Designing a minibinder against an Spx/MgsR family protein

The target is the Spx/MgsR family RNA polymerase-binding regulatory protein from Furfurilactobacillus.

Target sequence: MVIIYTTPFNRPSREAVQWFKRHNVPFTEIRITQHDRLSVKTLKRLIAASEDGVDSILARRSRSLKSISGLDTMSLNNLLKMMSLDSHLIHFPLIFDDERNILVTHGQEELGVFISHKERIAEMQALLRSHG

Starting binder sequence: SRELERIAEELRRRFAEIRERLEREVGGEEPEEVVRDIYSVLMSKVLRGEVRDLERFRRIFEEQASAMQGFIDGQIDLEDLLEARRWVRRVLG

Backbone model:
Amino acid sequence: MVIIYTTPFNRPSREAVQWFKRHNVPFTEIRITQHDRLSVKTLKRLIAASEDGVDSILARRSRSLKSISGLDTMSLNNLLKMMSLDSHLIHFPLIFDDERNILVTHGQEELGVFISHKERIAEMQALLRSHG
Amino acid sequence: SRELERIAEELRRRFAEIRERLEREVGGEEPEEVVRDIYSVLMSKVLRGEVRDLERFRRIFEEQASAMQGFIDGQIDLEDLLEARRWVRRVLG
């Protein structure tokens, strides 16, 4: 099962959810807010699936992140605690499949990894029935 | 009540910080107006004593503050910020 971590009022998050819906790819959306936070445990699991560790999930273009003094010398645990407490330090959406150990944080062109060959065949068969 | 006074103080502080950042880092009459409108909706509820569910109000407040910070940080666009204003007006207005 794919989990999509989203944040409210965020177009990239909405577009990812819409893509999964259009392609009939099963998923669970988990909305992250200041009240419903990503735990340090979950953040550790996500970076374990990532190509670049914590750099894959940091909001690297965020002005809030750039303003943090001592970031380069901060321990990973302390950074993850800060990220858990302030979701603006986290890049959204985060698209995660625990079974396949896949985390997608890039553009929408990489979402094709979540489409099975069988589902593409099923979509084509349904289209043919509706025209037939 | 004491909790409503704490919320009002927190709203004033958070929005003052947001407005200063917005003007300094982004600027623009339209996003500044949107932020003022959102603040007005939230503060009006507190000042009129119309906050019945404190936990729910805090969630709405935090989501709005988060949207404004996301806009300033470049994570969401103006259309998303306008949607946040429409939403808070619908839910609280």

All structures and binding outcomes described here come from computation, and none has been measured.

What happens when the binder's third helix takes the replacement Glu62 to Asp? The mutant comes out ahead of the starting design in the prediction and becomes the template, the design on which further replacements are made. Glu62 rests against the target's Gln34, whereas Asp62 lies against the neighboring His35 and hydrogen bonds to it. The charge is unchanged, so the shorter side chain probably places its carboxylate where a partner is available.

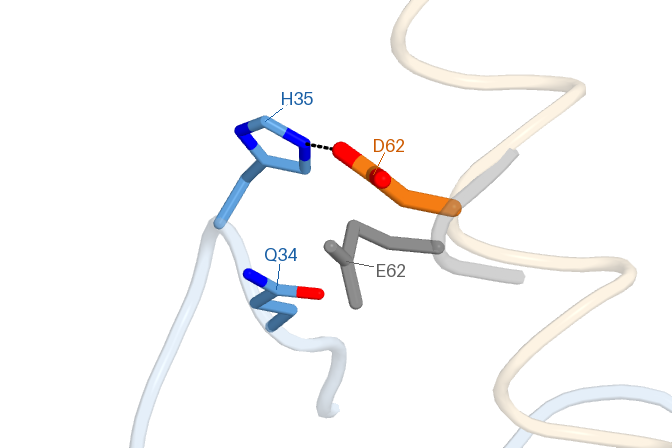
Binder Glu62 to Asp, with the old side chain in gray, the new one in orange, and target Gln34 and His35 in blue. Dashes in these pictures mark polar contacts in a single prediction; only those that persist from model to model count as bonds in the text.

How does Ala84 to His, in the binder's fourth helix, fare? It is strongly disfavored by the calculation, and the template keeps alanine. Ala84 sits against the target's Phe9. The mutant cannot be placed on the target with confidence, so its contacts are unknown, but a polar ring may be too large for a spot that suits a methyl group.

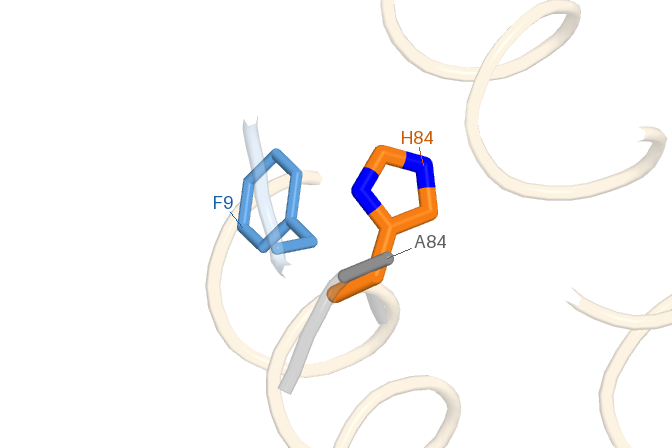
Binder Ala84 to His, shown with target Phe9.

What does Phe71 to His do in the binder's third helix? The prediction is about level, and the replacement is not kept. Neither side chain makes lasting contact with the target, which may explain the indifference. The binder's Ile76 slips away from target Asn10 at no evident cost.

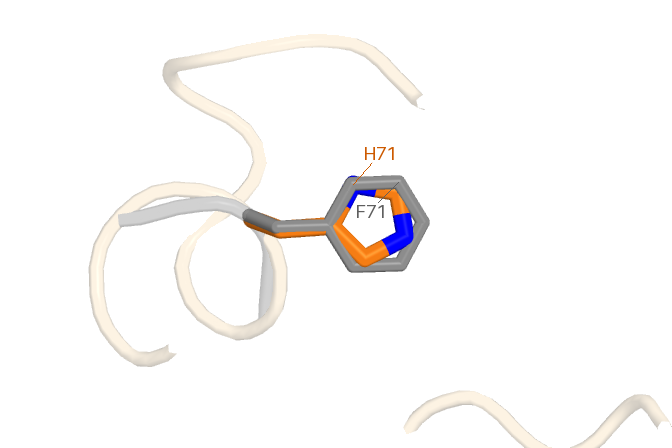
Binder Phe71 to His, with no target residue near enough to draw.

And Asp80 to Phe, in the binder's fourth helix? This mutant falls far behind in the prediction and is dropped. Asp80 nestles against the target's Phe9, Asn10 and Arg11, hydrogen bonds to the backbone of Arg11, and forms a salt bridge with Arg14. No reliable bound arrangement emerges for the mutant. Phenylalanine can supply neither the charge nor the hydrogen bond, which likely accounts for the loss.

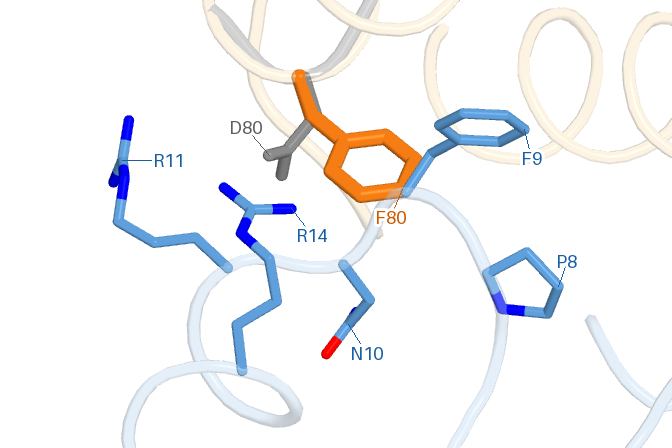
Binder Asp80 to Phe, laid onto the template's pose, with target Pro8, Phe9, Asn10, Arg11 and Arg14.

What if the binder takes Glu10 to Arg in its first helix together with Gly70 to Arg in its third? The calculation favors the pair, and both enter the template. Binder position 10 has no stable contact with the target before or after. Gly70 only grazes target His88, but Arg70 lies against the target's Thr7 and His88 and hydrogen bonds to Thr7 and to both the side chain and backbone of Ser87.

Elsewhere, binder Glu25 gains a backbone hydrogen bond with target Arg63, and binder Glu63 meets target Pro8. Binder Ser66 trades its backbone hydrogen bond to target His88 for close packing, while binder Ile76 loses its hold on target Asn10. The long reach of Arg70 is the likelier source of the gain, though this mutant cannot separate the two replacements.

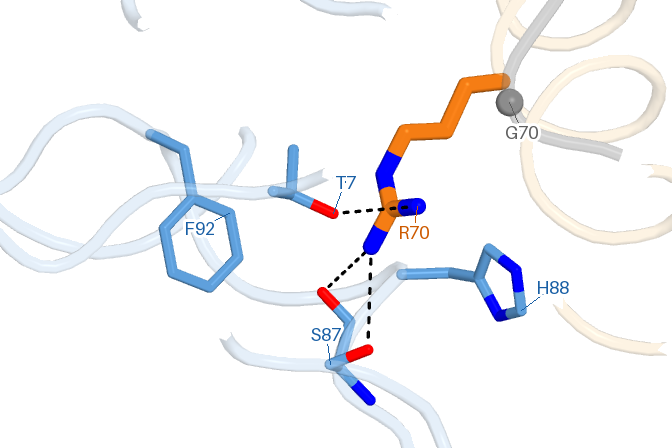
Binder Gly70 to Arg, shown with target Thr7, Ser87, His88 and Phe92.

How is Ser66 to Thr received in the binder's third helix? The calculation disfavors it heavily, so serine stays. Ser66 fits against target His88 and hydrogen bonds to it, while Thr66 merely brushes target Gln34. Packing also disappears between binder Glu63 and target Pro8, and between binder Asp73 and target Ser64. Threonine still has a hydroxyl, so its extra bulk seems to be the difficulty.

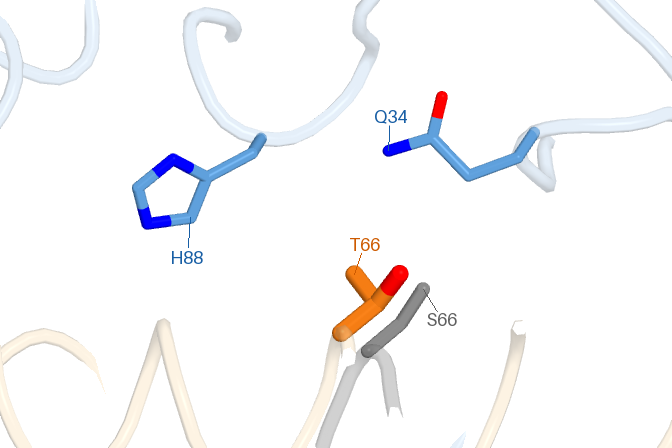
Binder Ser66 to Thr, shown with target Gln34 and His88.

Where does Trp87 to Met, in the binder's fourth helix, leave the design? It ends up far behind in the prediction, and tryptophan is retained. Both side chains touch target Phe9, although the mutant loses the hydrogen bond from binder Asp73 to the backbone of target Ser64. A broad, rigid indole plausibly supports the phenyl ring better than a flexible methionine can.

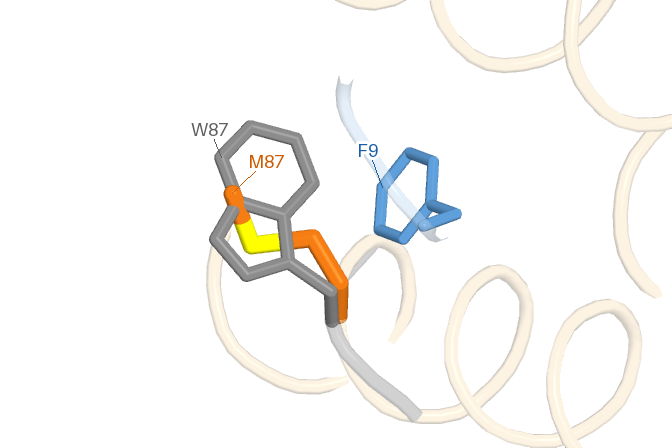
Binder Trp87 to Met, shown with target Phe9.

What comes of pairing Arg21 to Gln in the binder's first helix with Glu79 to Asp in its fourth? The mutant is disfavored by a wide margin in the calculation, and neither replacement is kept. Arg21 lightly touches the target's Arg63 and Ser64, while Gln21 has no consistent contact. Asp79 preserves the salt bridge that Glu79 makes with target Arg11. Binder Glu25 and Asp73 lose their backbone hydrogen bonds with target Arg63, though Asp73 now leans on it, and binder Ser66 packs against target His88 no longer. The disturbance around Arg63 may matter, but neither replacement can be blamed alone.

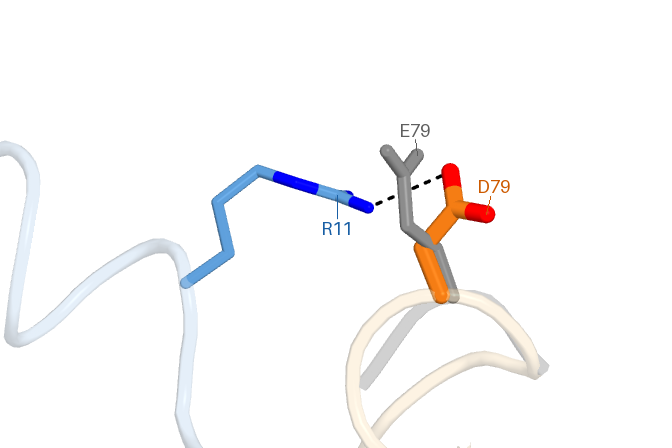
Binder Glu79 to Asp, shown with target Arg11.

How does Ile72 to Leu, in the binder's third helix, compare? It comes out behind in the prediction and is set aside. Both isomers only skim target Arg63, so their own contacts do not explain the result. The effect may be indirect: binder Glu25 and Asp73 again lose their backbone hydrogen bonds with target Arg63, and binder Glu63 leaves target Pro8, although Asp73 gains a hydrogen bond to target Ser62.

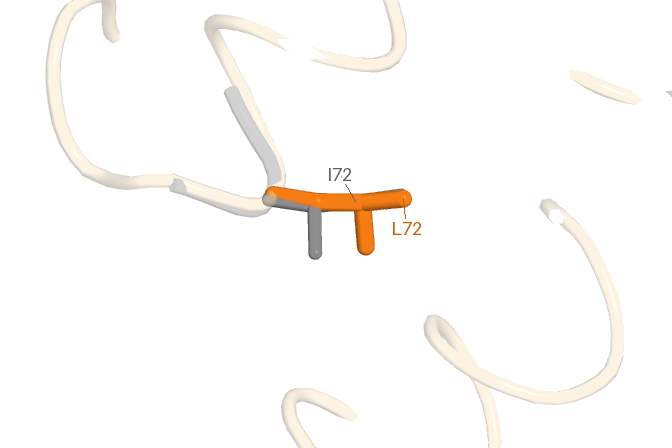
Binder Ile72 to Leu, with no target residue close enough to appear.

What about Gln69 to His, also in the binder's third helix? The calculation strongly disfavors it, leaving the template unchanged. Either residue rests against target His88, and the differences lie elsewhere. Binder Asp73 loses its backbone pairing with target Arg63, and binder Glu63 and Gln75 part from target Pro8 and Ser62, respectively. New contacts with the target's Asn10, Ser62 and Arg63 apparently do not compensate. The stiffer ring may shift how the helix sits.

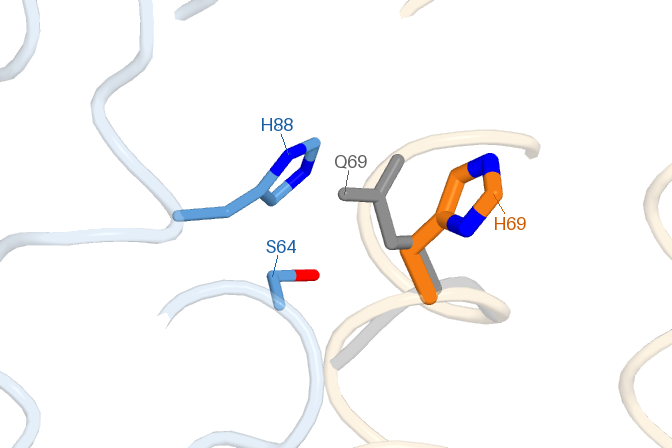
Binder Gln69 to His, shown with target Ser64 and His88.

What follows from Ile76 to Asn, in the loop between the binder's third and fourth helices? This mutant comes out far ahead in the prediction and becomes the template. Ile76 hardly reaches the target's Phe9 and Asn10, whereas Asn76 hydrogen bonds to the backbone of Phe9 and to Asn10. Next door, binder Gln75 gains contact with target Ala59 and a hydrogen bond to the backbone of target Ser62. An amide seems to suit this target loop because it engages polar groups that a hydrocarbon cannot.

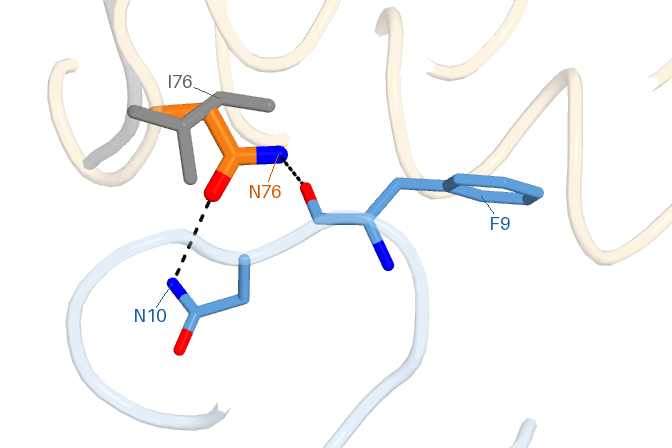
Binder Ile76 to Asn, shown with target Phe9 and Asn10.

How does the binder do with Arg59 to Lys in its third helix and Ala84 to Met in its fourth? It falls behind in the prediction, and both replacements are discarded. Arg59 lies along target His35 and forms a salt bridge with target Asp36, while Lys59 loses the bridge and scarcely touches His35. Met84, like alanine, contacts target Phe9. Hydrogen bonds also rearrange around binder Ser66, Gln69 and Arg70. The lost bridge, the added bulk or both could be responsible.

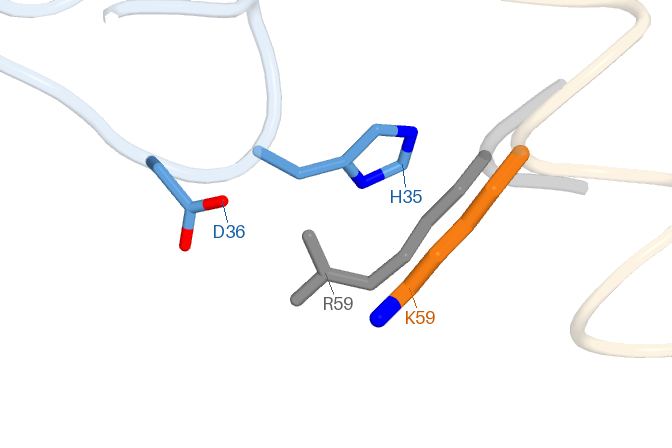
Binder Arg59 to Lys, shown with target His35 and Asp36.

What does the calculation make of Ser66 to His in the binder's third helix? It is strongly disfavored, and serine remains. His66 still touches target His88, but its hydrogen bond goes to target Gln34 instead. Binder Arg70 loses its bonds to target Ser87 and its contact with His88, although binder Gln75 gains a bond to the His88 backbone. Taken with the threonine mutant, this suggests that the site needs a very small polar residue.

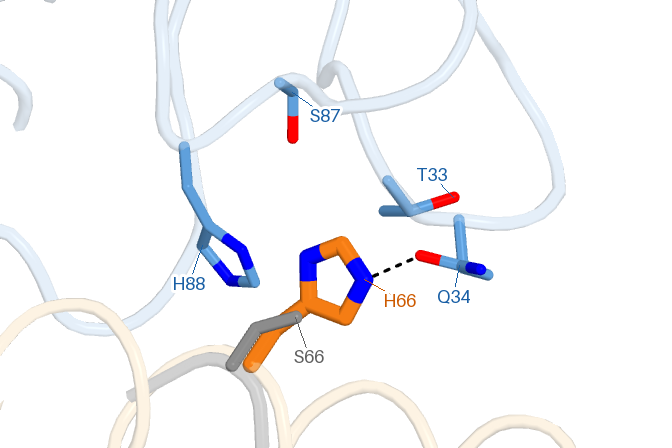
Binder Ser66 to His, shown with target Thr33, Gln34, Ser87 and His88.

And Ala84 to Leu, in the binder's fourth helix? The prediction puts it far behind the template, which stands. Leucine keeps alanine's contact with target Phe9, but binder Glu63 moves from target Thr33 to Phe9 and Arg31, and binder Asp73 loses its bond to the backbone of target Ser64. Every mutant with a larger residue here has trailed, so extra bulk probably nudges the binder out of position.

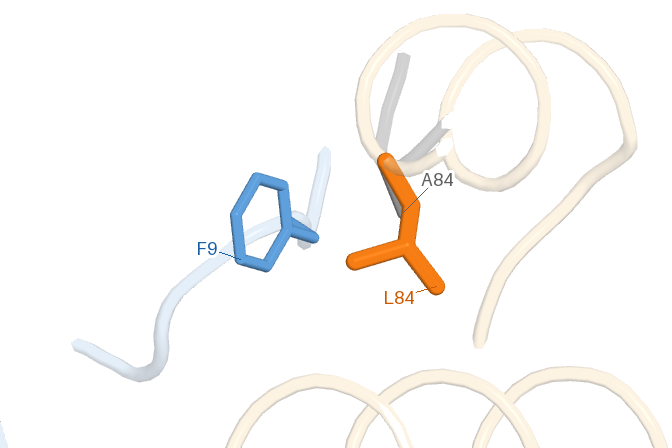
Binder Ala84 to Leu, shown with target Phe9.

What is the effect of Asp77 to Glu, in the loop before the binder's fourth helix? The two designs are roughly tied in the prediction, and the template keeps aspartate. Asp77 forms a salt bridge with target Arg11, while Glu77 finds no regular partner. Binder Glu79 gains a salt bridge with target Arg14, which may offset the loss.

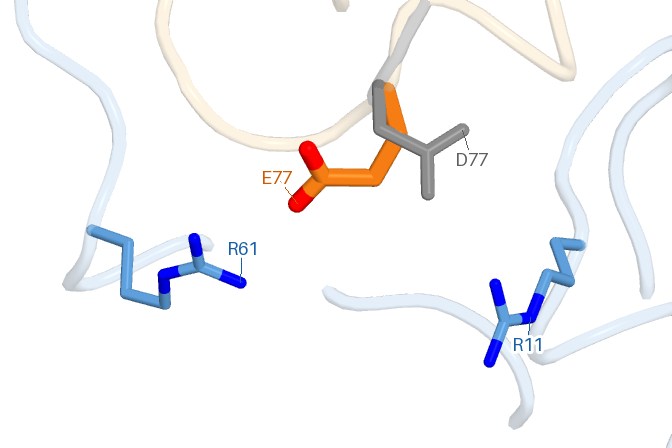
Binder Asp77 to Glu, shown with target Arg11 and Arg61.

How does Arg70 to Lys fare in the binder's third helix? It is disfavored by the calculation, so arginine stays. Lysine keeps the hydrogen bond to target Thr7 and the contact with His88, and adds a bond to the backbone of target Pro8, but it lacks arginine's bonds to target Ser87. Binder Glu63, Gln75 and Glu79 also lose contacts. Positive charge alone appears insufficient, perhaps because only the branched guanidinium group can bond to both target loops at once.

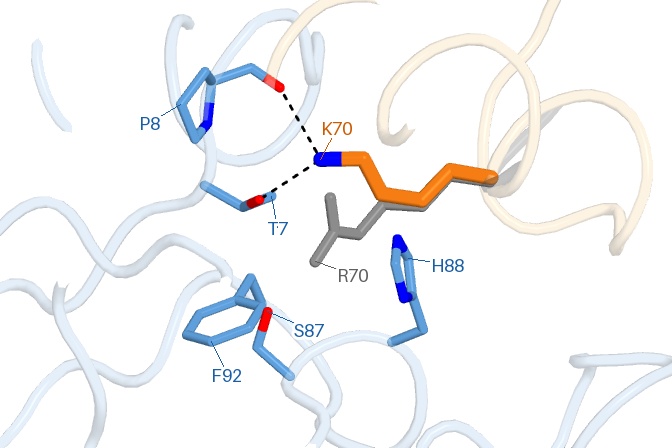
Binder Arg70 to Lys, shown with target Thr7, Pro8, Ser87, His88 and Phe92.

The best design overall carries Glu10 to Arg, Glu62 to Asp, Gly70 to Arg and Ile76 to Asn. It comes out far ahead of the starting binder in the prediction, and its interface is modelled with confidence.

Final binder sequence: SRELERIAERLRRRFAEIRERLEREVGGEEPEEVVRDIYSVLMSKVLRGEVRDLERFRRIFDEQASAMQRFIDGQNDLEDLLEARRWVRRVLG

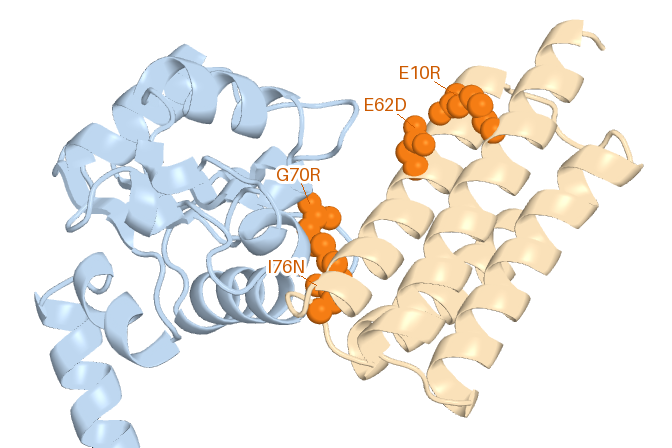
The whole final complex, with the target in pale blue, the binder in pale orange and the side chains that differ from the start as orange spheres.

The predictions favor a binder that meets this target mainly through its third helix, its fourth helix and the loop between them. Around target Phe9, they prefer a small alanine at binder position 84 and a broad tryptophan at 87, with asparagine at 76 bonding to the target loop. The target's Arg11 and Arg14 are matched by acidic binder residues, notably Asp80, with Glu79 and the more tolerant position 77 alongside.

Around target Ser87 and His88, the favored binder residues are a small serine at 66, glutamine at 69 and arginine at 70, which also reaches target Thr7. At target His35 and Asp36, they are a short aspartate at 62 and probably arginine at 59. Binder Glu25, Asp73 and Gln75 hold the target's Ser62 to Ser64 stretch, and mutants that lose backbone hydrogen bonds there come out behind. The calculations argue against adding bulk at binder positions 66 and 84, putting an aromatic ring in place of Asp80, or assuming that a similar side chain, such as lysine at 70 or leucine at 72, will do the same job.